# Reading the interface of a minibinder against a UbiC transcription regulator-associated domain

Target sequence: MSLYNNIFKDLREMILSKKFYEGDVFYSEKEIMENYGVSRITARKAMDRLENEGLIKKSSGKPTIVKSNKEILQIKVYGGFSRDNFYHNVTSKLIDLSIIIPNEKIKSELNLNNDDKVYKLVRQRFIKGEIYGLNIAYIPLKFIRLKKDDFYDRYSSLYKIFEKNGIIVNNAKESIEAIKSDKDTALILSIEEDSPLLYIERITRDRKNNIVEYVEIFYKSDKYKYEVNLSEIN

Starting binder sequence: DEDPIEIEARMTLEEDDDGNPYWEVEIRVRRGDRVAFLEPRLYDVTPEEATEFVHQVAFRANQKGIDGVADFEVT

The two are predicted to dock like this:
């Protein structure tokens, strides 16, 4: 949708399809402006994103060069994906909903003022009645009032509660990595210490570009096999 | 001692040319020197369901590696 995102994806495809090789001189901002008919700000945003993804390197007083030291696979997903493709037996259980003073990391992730408080919302996640995950969400008080009653239903949805209060989620970013459980996480998930987990950090934004949620998620990674519906497109 | 899976994802609510809303999902899966990109469009889903899709890709990548993600297709 955004103009710079379309340009970024086009330029990334040129690098991924080997139209450019590592070390080649890449387009300048001026060339991007001219080729795409866009402002310097738009061209810069696209090129900054390429650099942030490690696909190019910008240097003061030197041409931009292609920087791709990795084997890259681009996977096209054809067709649409709808609600019928999801596994619907996922439920949650409220463990805690409290108001806390955020630490510096939480304050930074949520872009909060010194006096801002957050809800700490802790929920266990279940598939077919077995615990598989733990969600620890931090939600700024300044945007919404939450109550424990909102979460007693095992099918409750935080984002539906947001919607009822005029908060429309429209963007999220996640980082996901494999870790080993510590003692506290292992106890909550009923697993042995040093068990493999997927650890997720997520930041969610609404239509007003407010950061409305920062969440840490811990999933058991050695016991769950999700079978997403697959179809042949060949 | 295989290299760990690292995944970054972004999901954004967009509209197609006909004005239908969808979640544009961008997933980058990395293991060592290999990187895979997935950019599906998810229609008629809640933001929770779009999030679950990302997590399902993460589980598959963790279990089957980058090659397992390359076989991932949506109907």
């Amino acid at each position: 949708m955004s103009l710079y995102n379309n340009i970024f994806k086009d330029l990334r495809e040129m690098i991924l399809s080997k139209k450019f090789y590592e070390g080649d001189v890449f387009y300048s901002e001026k060339e991007i402006m001219e080729n795409y008919g866009v402002s310097r700000i738009t061209a810069r945003k696209a090129m900054d994103r390429l650099e942030n993804e490690g696909l190019i390197k910008k240097s003061s007083g030197k041409p931009t060069i292609v920087k791709s030291n990795k084997e890259i696979l681009q996977i096209k997903v054809y067709g649409g994906f709808s609600r019928d493709n999801f596994y619907h037996n996922v439920t949650s259980k409220l463990i805690d909903l409290s108001i806390i003073i955020p630490n510096e990391k939480i304050k930074s992730e949520l872009n909060l003022n010194n006096d801002d408080k957050v809800y700490k919302l802790v929920r266990q996640r279940f598939i077919k009645g077995e615990i598989y995950g733990l969600n620890i969400a931090y939600i700024p008080l300044k945007f919404i009032r939450l109550k424990k009653d909102d979460f007693y239903d095992r099918y409750s949805s935080l984002y539906k509660i947001f919607e009822k209060n005029g908060i429309i989620v429209n963007n999220a970013k996640e980082s996901i990595e494999a870790i080993k459980s510590d003692k506290d996480t292992a106890l909550i998930l009923s697993i042995e210490e040093d068990s493999p987990l997927l650890y997720i950090e997520r930041i969610t934004r609404d239509r007003k570009n407010n950061i409305v949620e920062y969440v840490e998620i811990f999933y058991k990674s050695d016991k769950y096999k999700y079978e997403v519906n697959l179809s042949e497109i060949n | 001692d295989e290299d760990p899976i690292e995944i970054e994802a972004r999901m954004t609510l967009e509209e197609d040319d006909d004005g239908n809303p969808y979640w544009e999902v961008e997933i980058r899966v990395r293991r060592g020197d290999r990187v895979a990109f997935l950019e599906p469009r998810l229609y008629d889903v809640t933001p929770e369901e779009a999030t679950e899709f990302v997590h399902q890709v993460a589980f598959r990548a963790n279990q089957k590696g980058i090659d397992g993600v390359a076989d991932f297709e949506v109907t």

The target is a UbiC transcription regulator-associated domain protein from Anaerococcus, and the design is a 75-residue minibinder. The binder's first strand pairs, backbone to backbone, with target residues Asn170 to Ile176, and its third strand pairs with target Glu71 to Ile75. The binder's helix lies against a largely aromatic and aliphatic surface that includes target Phe86, Tyr159, Leu198, Tyr219 and Tyr226.

All structures and shifts in binding described here are computed, and none has been checked by experiment. Each variant is made from the best design so far, called the reference, and compared with it. Changes are always in the binder.

## The paired strands and the helix

The first variant changes valine 35 to isoleucine, phenylalanine 37 to leucine, glutamine 56 to aspartate and arginine 60 to histidine. It is a far poorer predicted binder, with no reliable placement on the target. In the reference, Val35 and Phe37 pair the third strand with the target, Gln56 in the helix rests on target Tyr226 and Val228, and Arg60 has no lasting contact. A charge beside those target side chains may be costly, but the four changes cannot be separated.

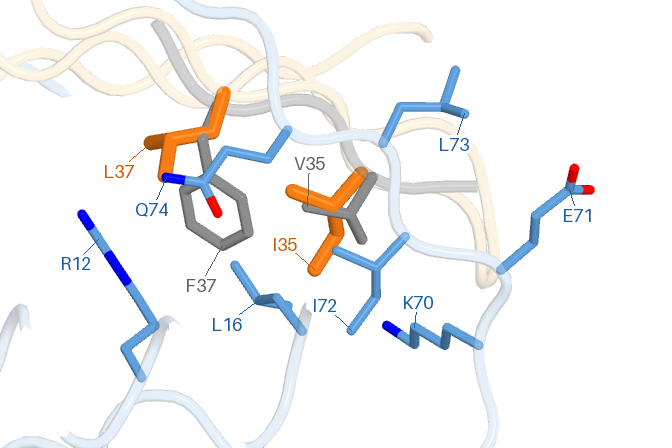
Phenylalanine 37 to leucine and valine 35 to isoleucine, overlaid on the reference pose near target Ile72 and Leu73, with old side chains gray, new ones orange and target residues blue. The close-ups each come from a single predicted structure, whose polar contacts are dashed; the text follows the consensus of the predictions, so the two can differ.

Changing alanine 9 to glutamine and glutamate 39 to aspartate leaves computed binding about level. In the first strand, Gln9 keeps the backbone hydrogen bond to target Glu174 and adds side-chain contact with it. The loop residue Asp39 preserves the salt bridge to target Arg12 and hydrogen-bonds to target Gln74. These extra contacts bring no evident benefit, and the reference stays.

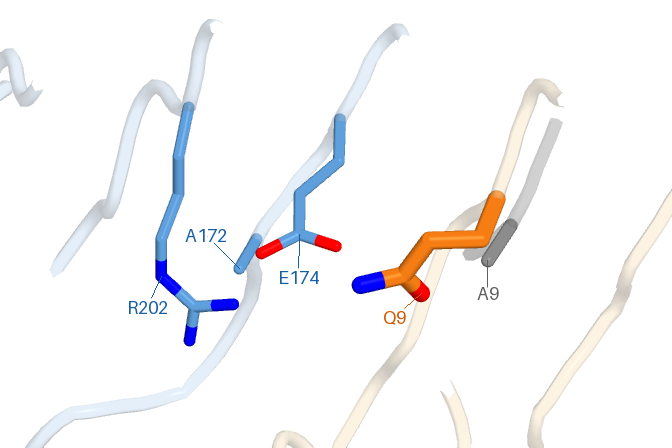
Alanine 9 to glutamine, beside target Ala172, Glu174 and Arg202.

Next come leucine 13 to valine, glutamate 52 to aspartate, phenylalanine 59 to lysine and isoleucine 66 to valine. Computed binding goes down sharply, and the pose becomes uncertain. In the reference, Leu13 lies against target Asn170, Glu52 forms a salt bridge with target Arg125, and Ile66 grazes target Leu73. The binder's Phe59 sits among target Leu198, Tyr219 and Tyr226, surroundings that probably suit a ring better than a charged amine.

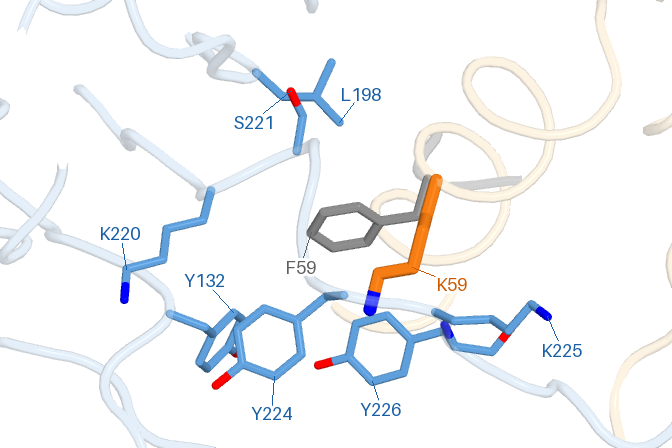
Phenylalanine 59 to lysine, overlaid on the reference pose near target Leu198, Tyr224 and Tyr226.

A variant with methionine 11 to alanine, glutamate 14 to phenylalanine, leucine 42 to histidine and glutamate 48 to arginine is far inferior by the score. It has no dependable pose, so only the old contacts offer clues. The binder's Met11 and Leu42 cover target Ala172 and Phe81, respectively, while its Glu48 hydrogen-bonds to target Ser157 and the Tyr159 backbone. Reduced nonpolar contact could matter, as could replacing a hydrogen-bond acceptor with a donor.

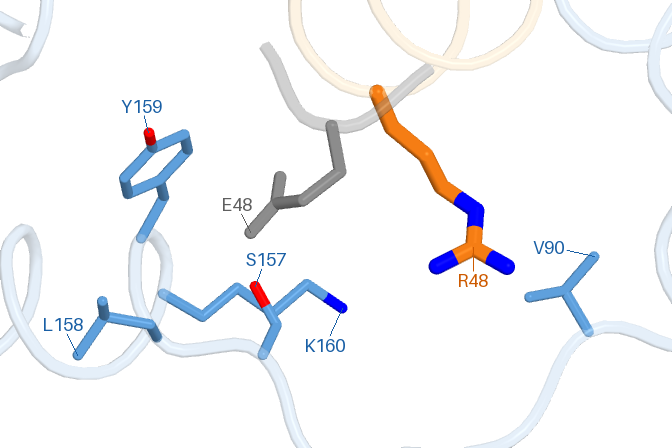
Glutamate 48 to arginine, overlaid on the reference pose near target Ser157, Tyr159 and Lys160.

Changing isoleucine 7 to asparagine, valine 45 to serine, asparagine 62 to glutamine and phenylalanine 72 to lysine gives a much poorer predicted binder that cannot be placed with confidence. The old residues contact target Ile176, Phe86, Leu198 and Leu230, in that order. Three changes put polar groups where hydrophobic ones meet hydrophobic partners, a plausible shared cause.

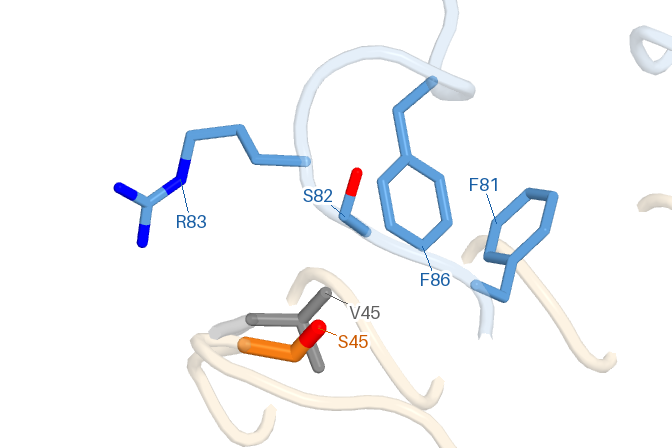
Valine 45 to serine, overlaid on the reference pose near target Ser82 and Phe86.

With glutamate 14 to isoleucine and phenylalanine 59 to lysine, computed binding goes down steeply and no trustworthy pose emerges. The binder's Glu14 only brushes target Met1, so suspicion falls on the lost ring at position 59. Both variants carrying Lys59 fare badly, although neither tests it alone.

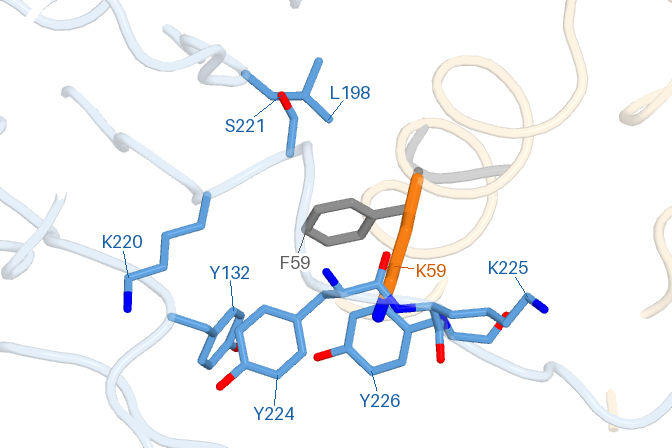
Phenylalanine 59 to lysine, superimposed on the reference pose beside target Tyr132, Leu198 and Ser221.

## The loops around the third strand, and the neighboring surfaces

Changing aspartate 33 to asparagine and glutamate 39 to serine gives a better predicted binder. Asn33 keeps the backbone hydrogen bond to target Glu71, and removing a negative charge near that glutamate may help. Ser39 gives up the salt bridge to target Arg12, and the binder's second strand loses bridges to target Lys9 and Arg49, so these appear dispensable. The binder's Arg10 also no longer sits near the like charge of target Arg49. Both changes pass into the new reference.

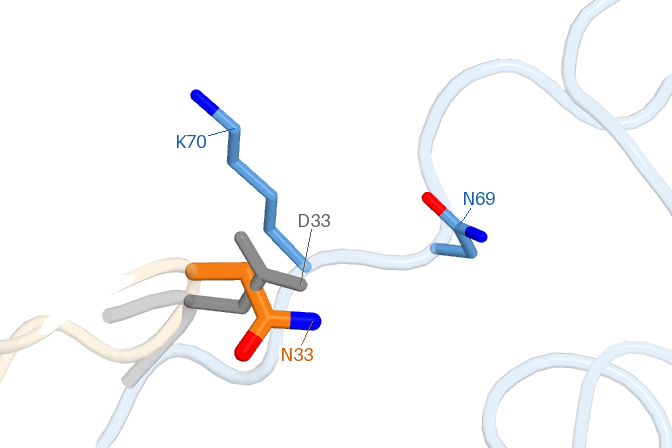
Aspartate 33 to asparagine, beside target Asn69 and Lys70.

The next variant, methionine 11 to arginine with phenylalanine 53 to leucine, is far inferior by the score and has no reliable pose. In the reference, Met11 lies over target Ala172 and Glu174, and Phe53 in the helix meets target Phe81 and Phe86. Burying a charge or losing aromatic contact could each explain the drop.

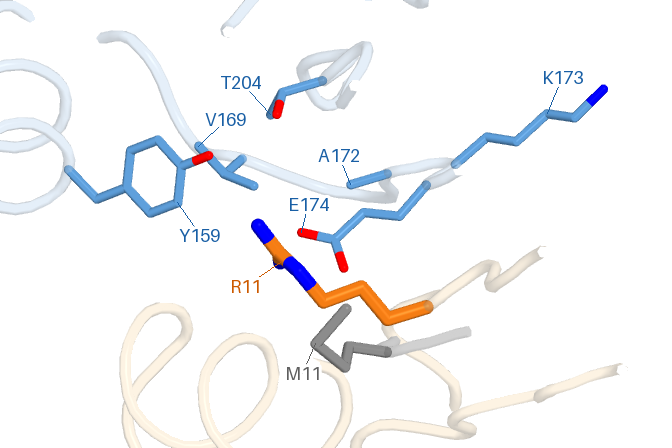
Methionine 11 to arginine, among target Ala172, Lys173 and Glu174.

With phenylalanine 37 to isoleucine and glutamine 56 to aspartate, computed binding goes down. Ile37 maintains the pairing with target Leu73 and Ile75. In this reference, Gln56 hydrogen-bonds to target Tyr224 and lies against it and Tyr226, whereas the shorter Asp56 contacts only target Val228. The helix change therefore looks the likelier cause.

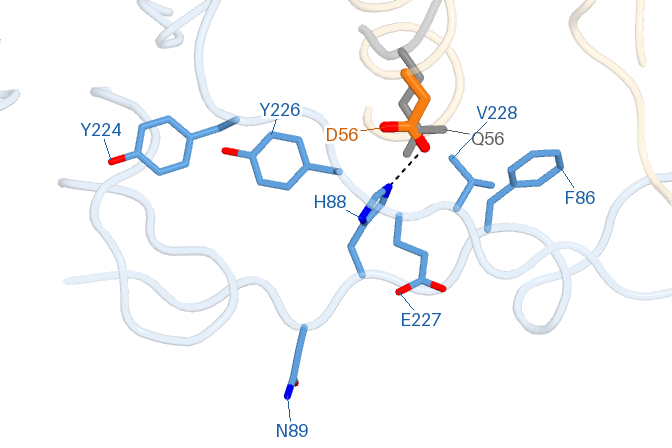
Glutamine 56 to aspartate, near target Tyr224, Tyr226 and Val228.

Changing methionine 11 to lysine and alanine 36 to methionine makes a far poorer predicted binder whose position is unresolved. Ala36, in the third strand, only skims target Leu73 and Ile75, and a larger residue might crowd them. Yet alanine, arginine and lysine at binder position 11 have all accompanied large losses, which suggests that methionine's long, uncharged side chain matters.

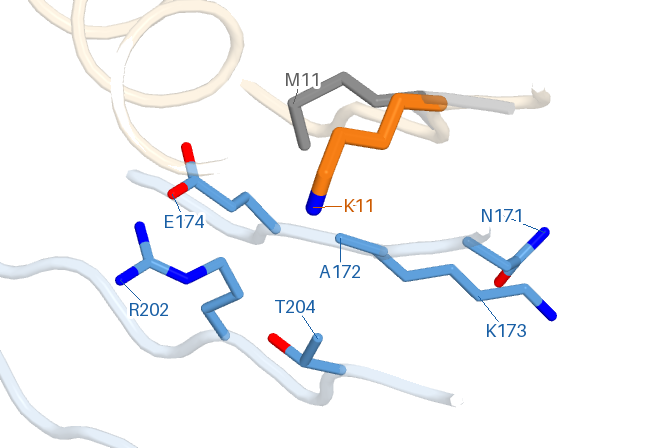
Methionine 11 to lysine, overlaid on the reference pose near target Ala172, Glu174 and Arg202.

A variant combining glutamate 8 to aspartate, serine 39 to glutamate, asparagine 62 to histidine and aspartate 71 to asparagine is about equal by the score and is not kept. Asp8 remains marginal, His62 retains contact with target Leu198, and Asn71 gains a backbone hydrogen bond to target Ile233. Glu39 restores the bridge to target Arg12 without a net effect, hinting that the earlier gain owes more to Asn33.

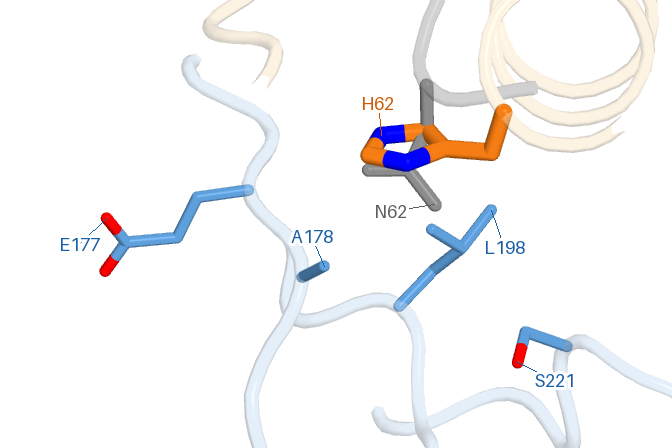
Asparagine 62 to histidine, beside target Ala178 and Leu198.

With arginine 34 to tyrosine, valine 35 to isoleucine, aspartate 44 to tryptophan and threonine 75 to asparagine, computed binding goes down a long way. Binder positions 34 and 35 disengage, losing the salt bridge to target Glu71 and the backbone bonds to target Glu71 and Leu73. Loop positions 44 and 75 have little contact to lose, so the unpaired strand is the most visible explanation.

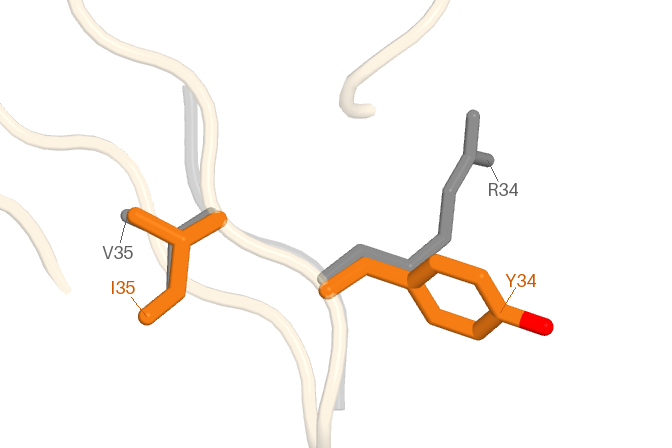
Valine 35 to isoleucine and arginine 34 to tyrosine, with the reference binder overlaid on the new pose and no target residue near enough to draw.

## The helix face and the third strand

Changing phenylalanine 53 to leucine, glutamine 56 to phenylalanine, phenylalanine 59 to methionine and phenylalanine 72 to isoleucine yields a poorer predicted binder. Leu53 and Ile72 scarcely reach target Phe81 and Leu230, respectively. Met59 keeps target Leu198 but loses Tyr219 and Tyr224. Phe56 finds aromatic neighbors but forfeits the hydrogen bond to target Tyr224. One new ring apparently does not make up for three removed.

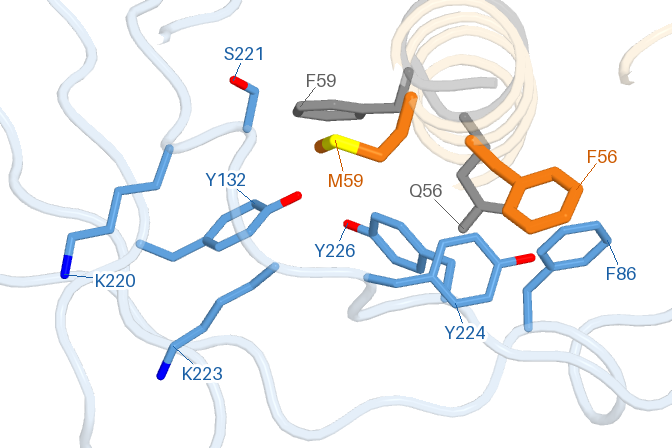
Phenylalanine 59 to methionine and glutamine 56 to phenylalanine, near target Phe86, Tyr132, Tyr224 and Tyr226.

With glutamate 8 to aspartate, valine 35 to isoleucine, threonine 51 to isoleucine and phenylalanine 53 to tyrosine, computed binding goes up. Ile35 keeps its strand pairing and adds contact with target Ile72, while Ile51 reaches target Tyr159 as well as Arg202. Tyr53 trades target Phe81 and Phe86 for Leu230, and Asp8 stays peripheral. Added nonpolar contact may explain the gain, though no change is isolated. Ile35 also appears in two large losses, which now seem more attributable to its companions. All four changes enter the reference.

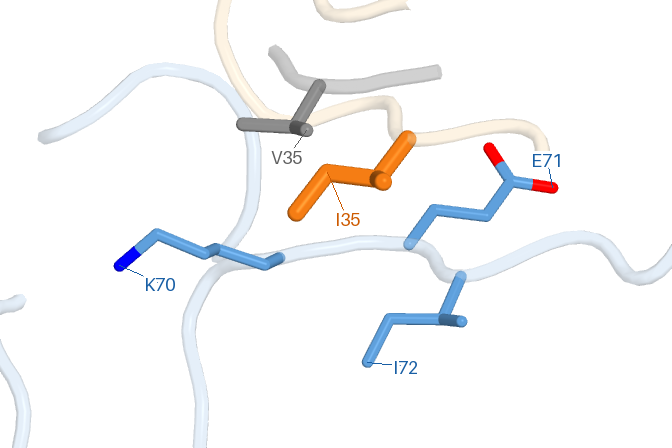
Valine 35 to isoleucine, beside target Lys70, Glu71 and Ile72.

Changing phenylalanine 37 to leucine and glutamate 49 to aspartate leaves computed binding essentially unchanged, and the reference stands. Leu37 keeps the backbone pairing and the contact with target Ile72, while Asp49 in the helix retains the salt bridge to target Arg83. Both smaller residues seem able to do the same jobs.

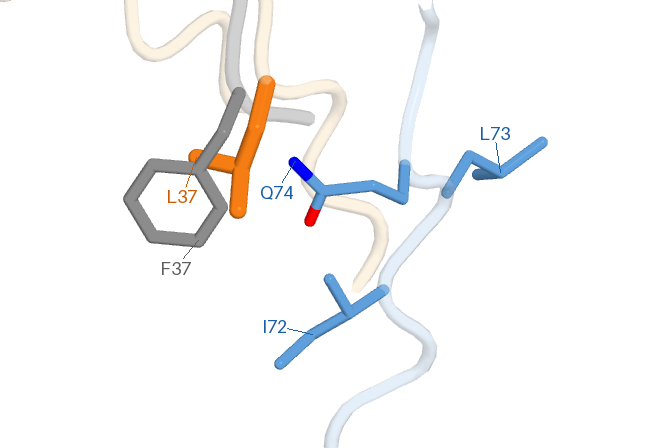
Phenylalanine 37 to leucine, beside target Ile72, Leu73 and Gln74.

## The whole interface

The best design overall carries Asp8, Asn33, Ile35, Ser39, Ile51 and Tyr53, and it is a better predicted binder than the start.

Final binder sequence: DEDPIEIDARMTLEEDDDGNPYWEVEIRVRRGNRIAFLSPRLYDVTPEEAIEYVHQVAFRANQKGIDGVADFEVT

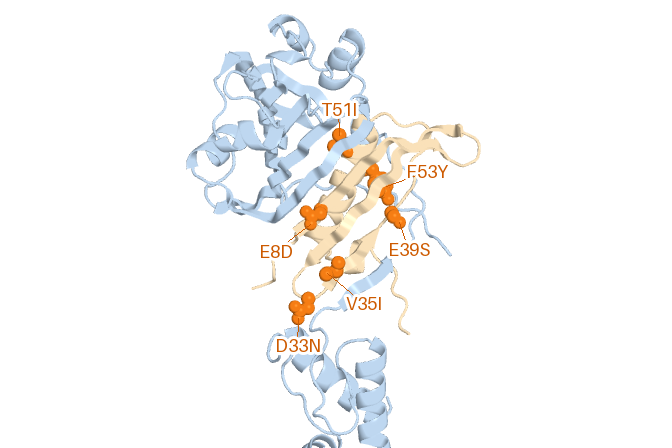
The final complex, with the target pale blue, the binder pale orange and side chains that differ from the start as orange spheres.

The predictions favor a binder that keeps both strand pairings. Along target Asn170 to Ile176, they favor hydrophobic side chains at binder positions 7, 11 and 13, especially methionine at 11. Along target Glu71 to Ile75, they favor a neutral Asn33, Arg34 for its salt bridge, and a branched nonpolar residue at 35, with phenylalanine or leucine acceptable at 37.

On the binder's helix, the favored pattern is Glu48 bonding to target Ser157, Ile51 against target Tyr159, an aromatic ring at 53, glutamine at 56 beside target Tyr226, and Phe59 against target Leu198 and Tyr219. The binder's His55 hydrogen-bonds to target Glu174 and Tyr219 but is never varied.

Because changes come in groups, these preferences remain inferences. The predictions argue against positive charge at binder positions 11, 48 and 59, aspartate at 56, leucine at 53, and polar replacements at hydrophobic contacts. They give little reason to add peripheral salt bridges or hydrogen bonds for their own sake.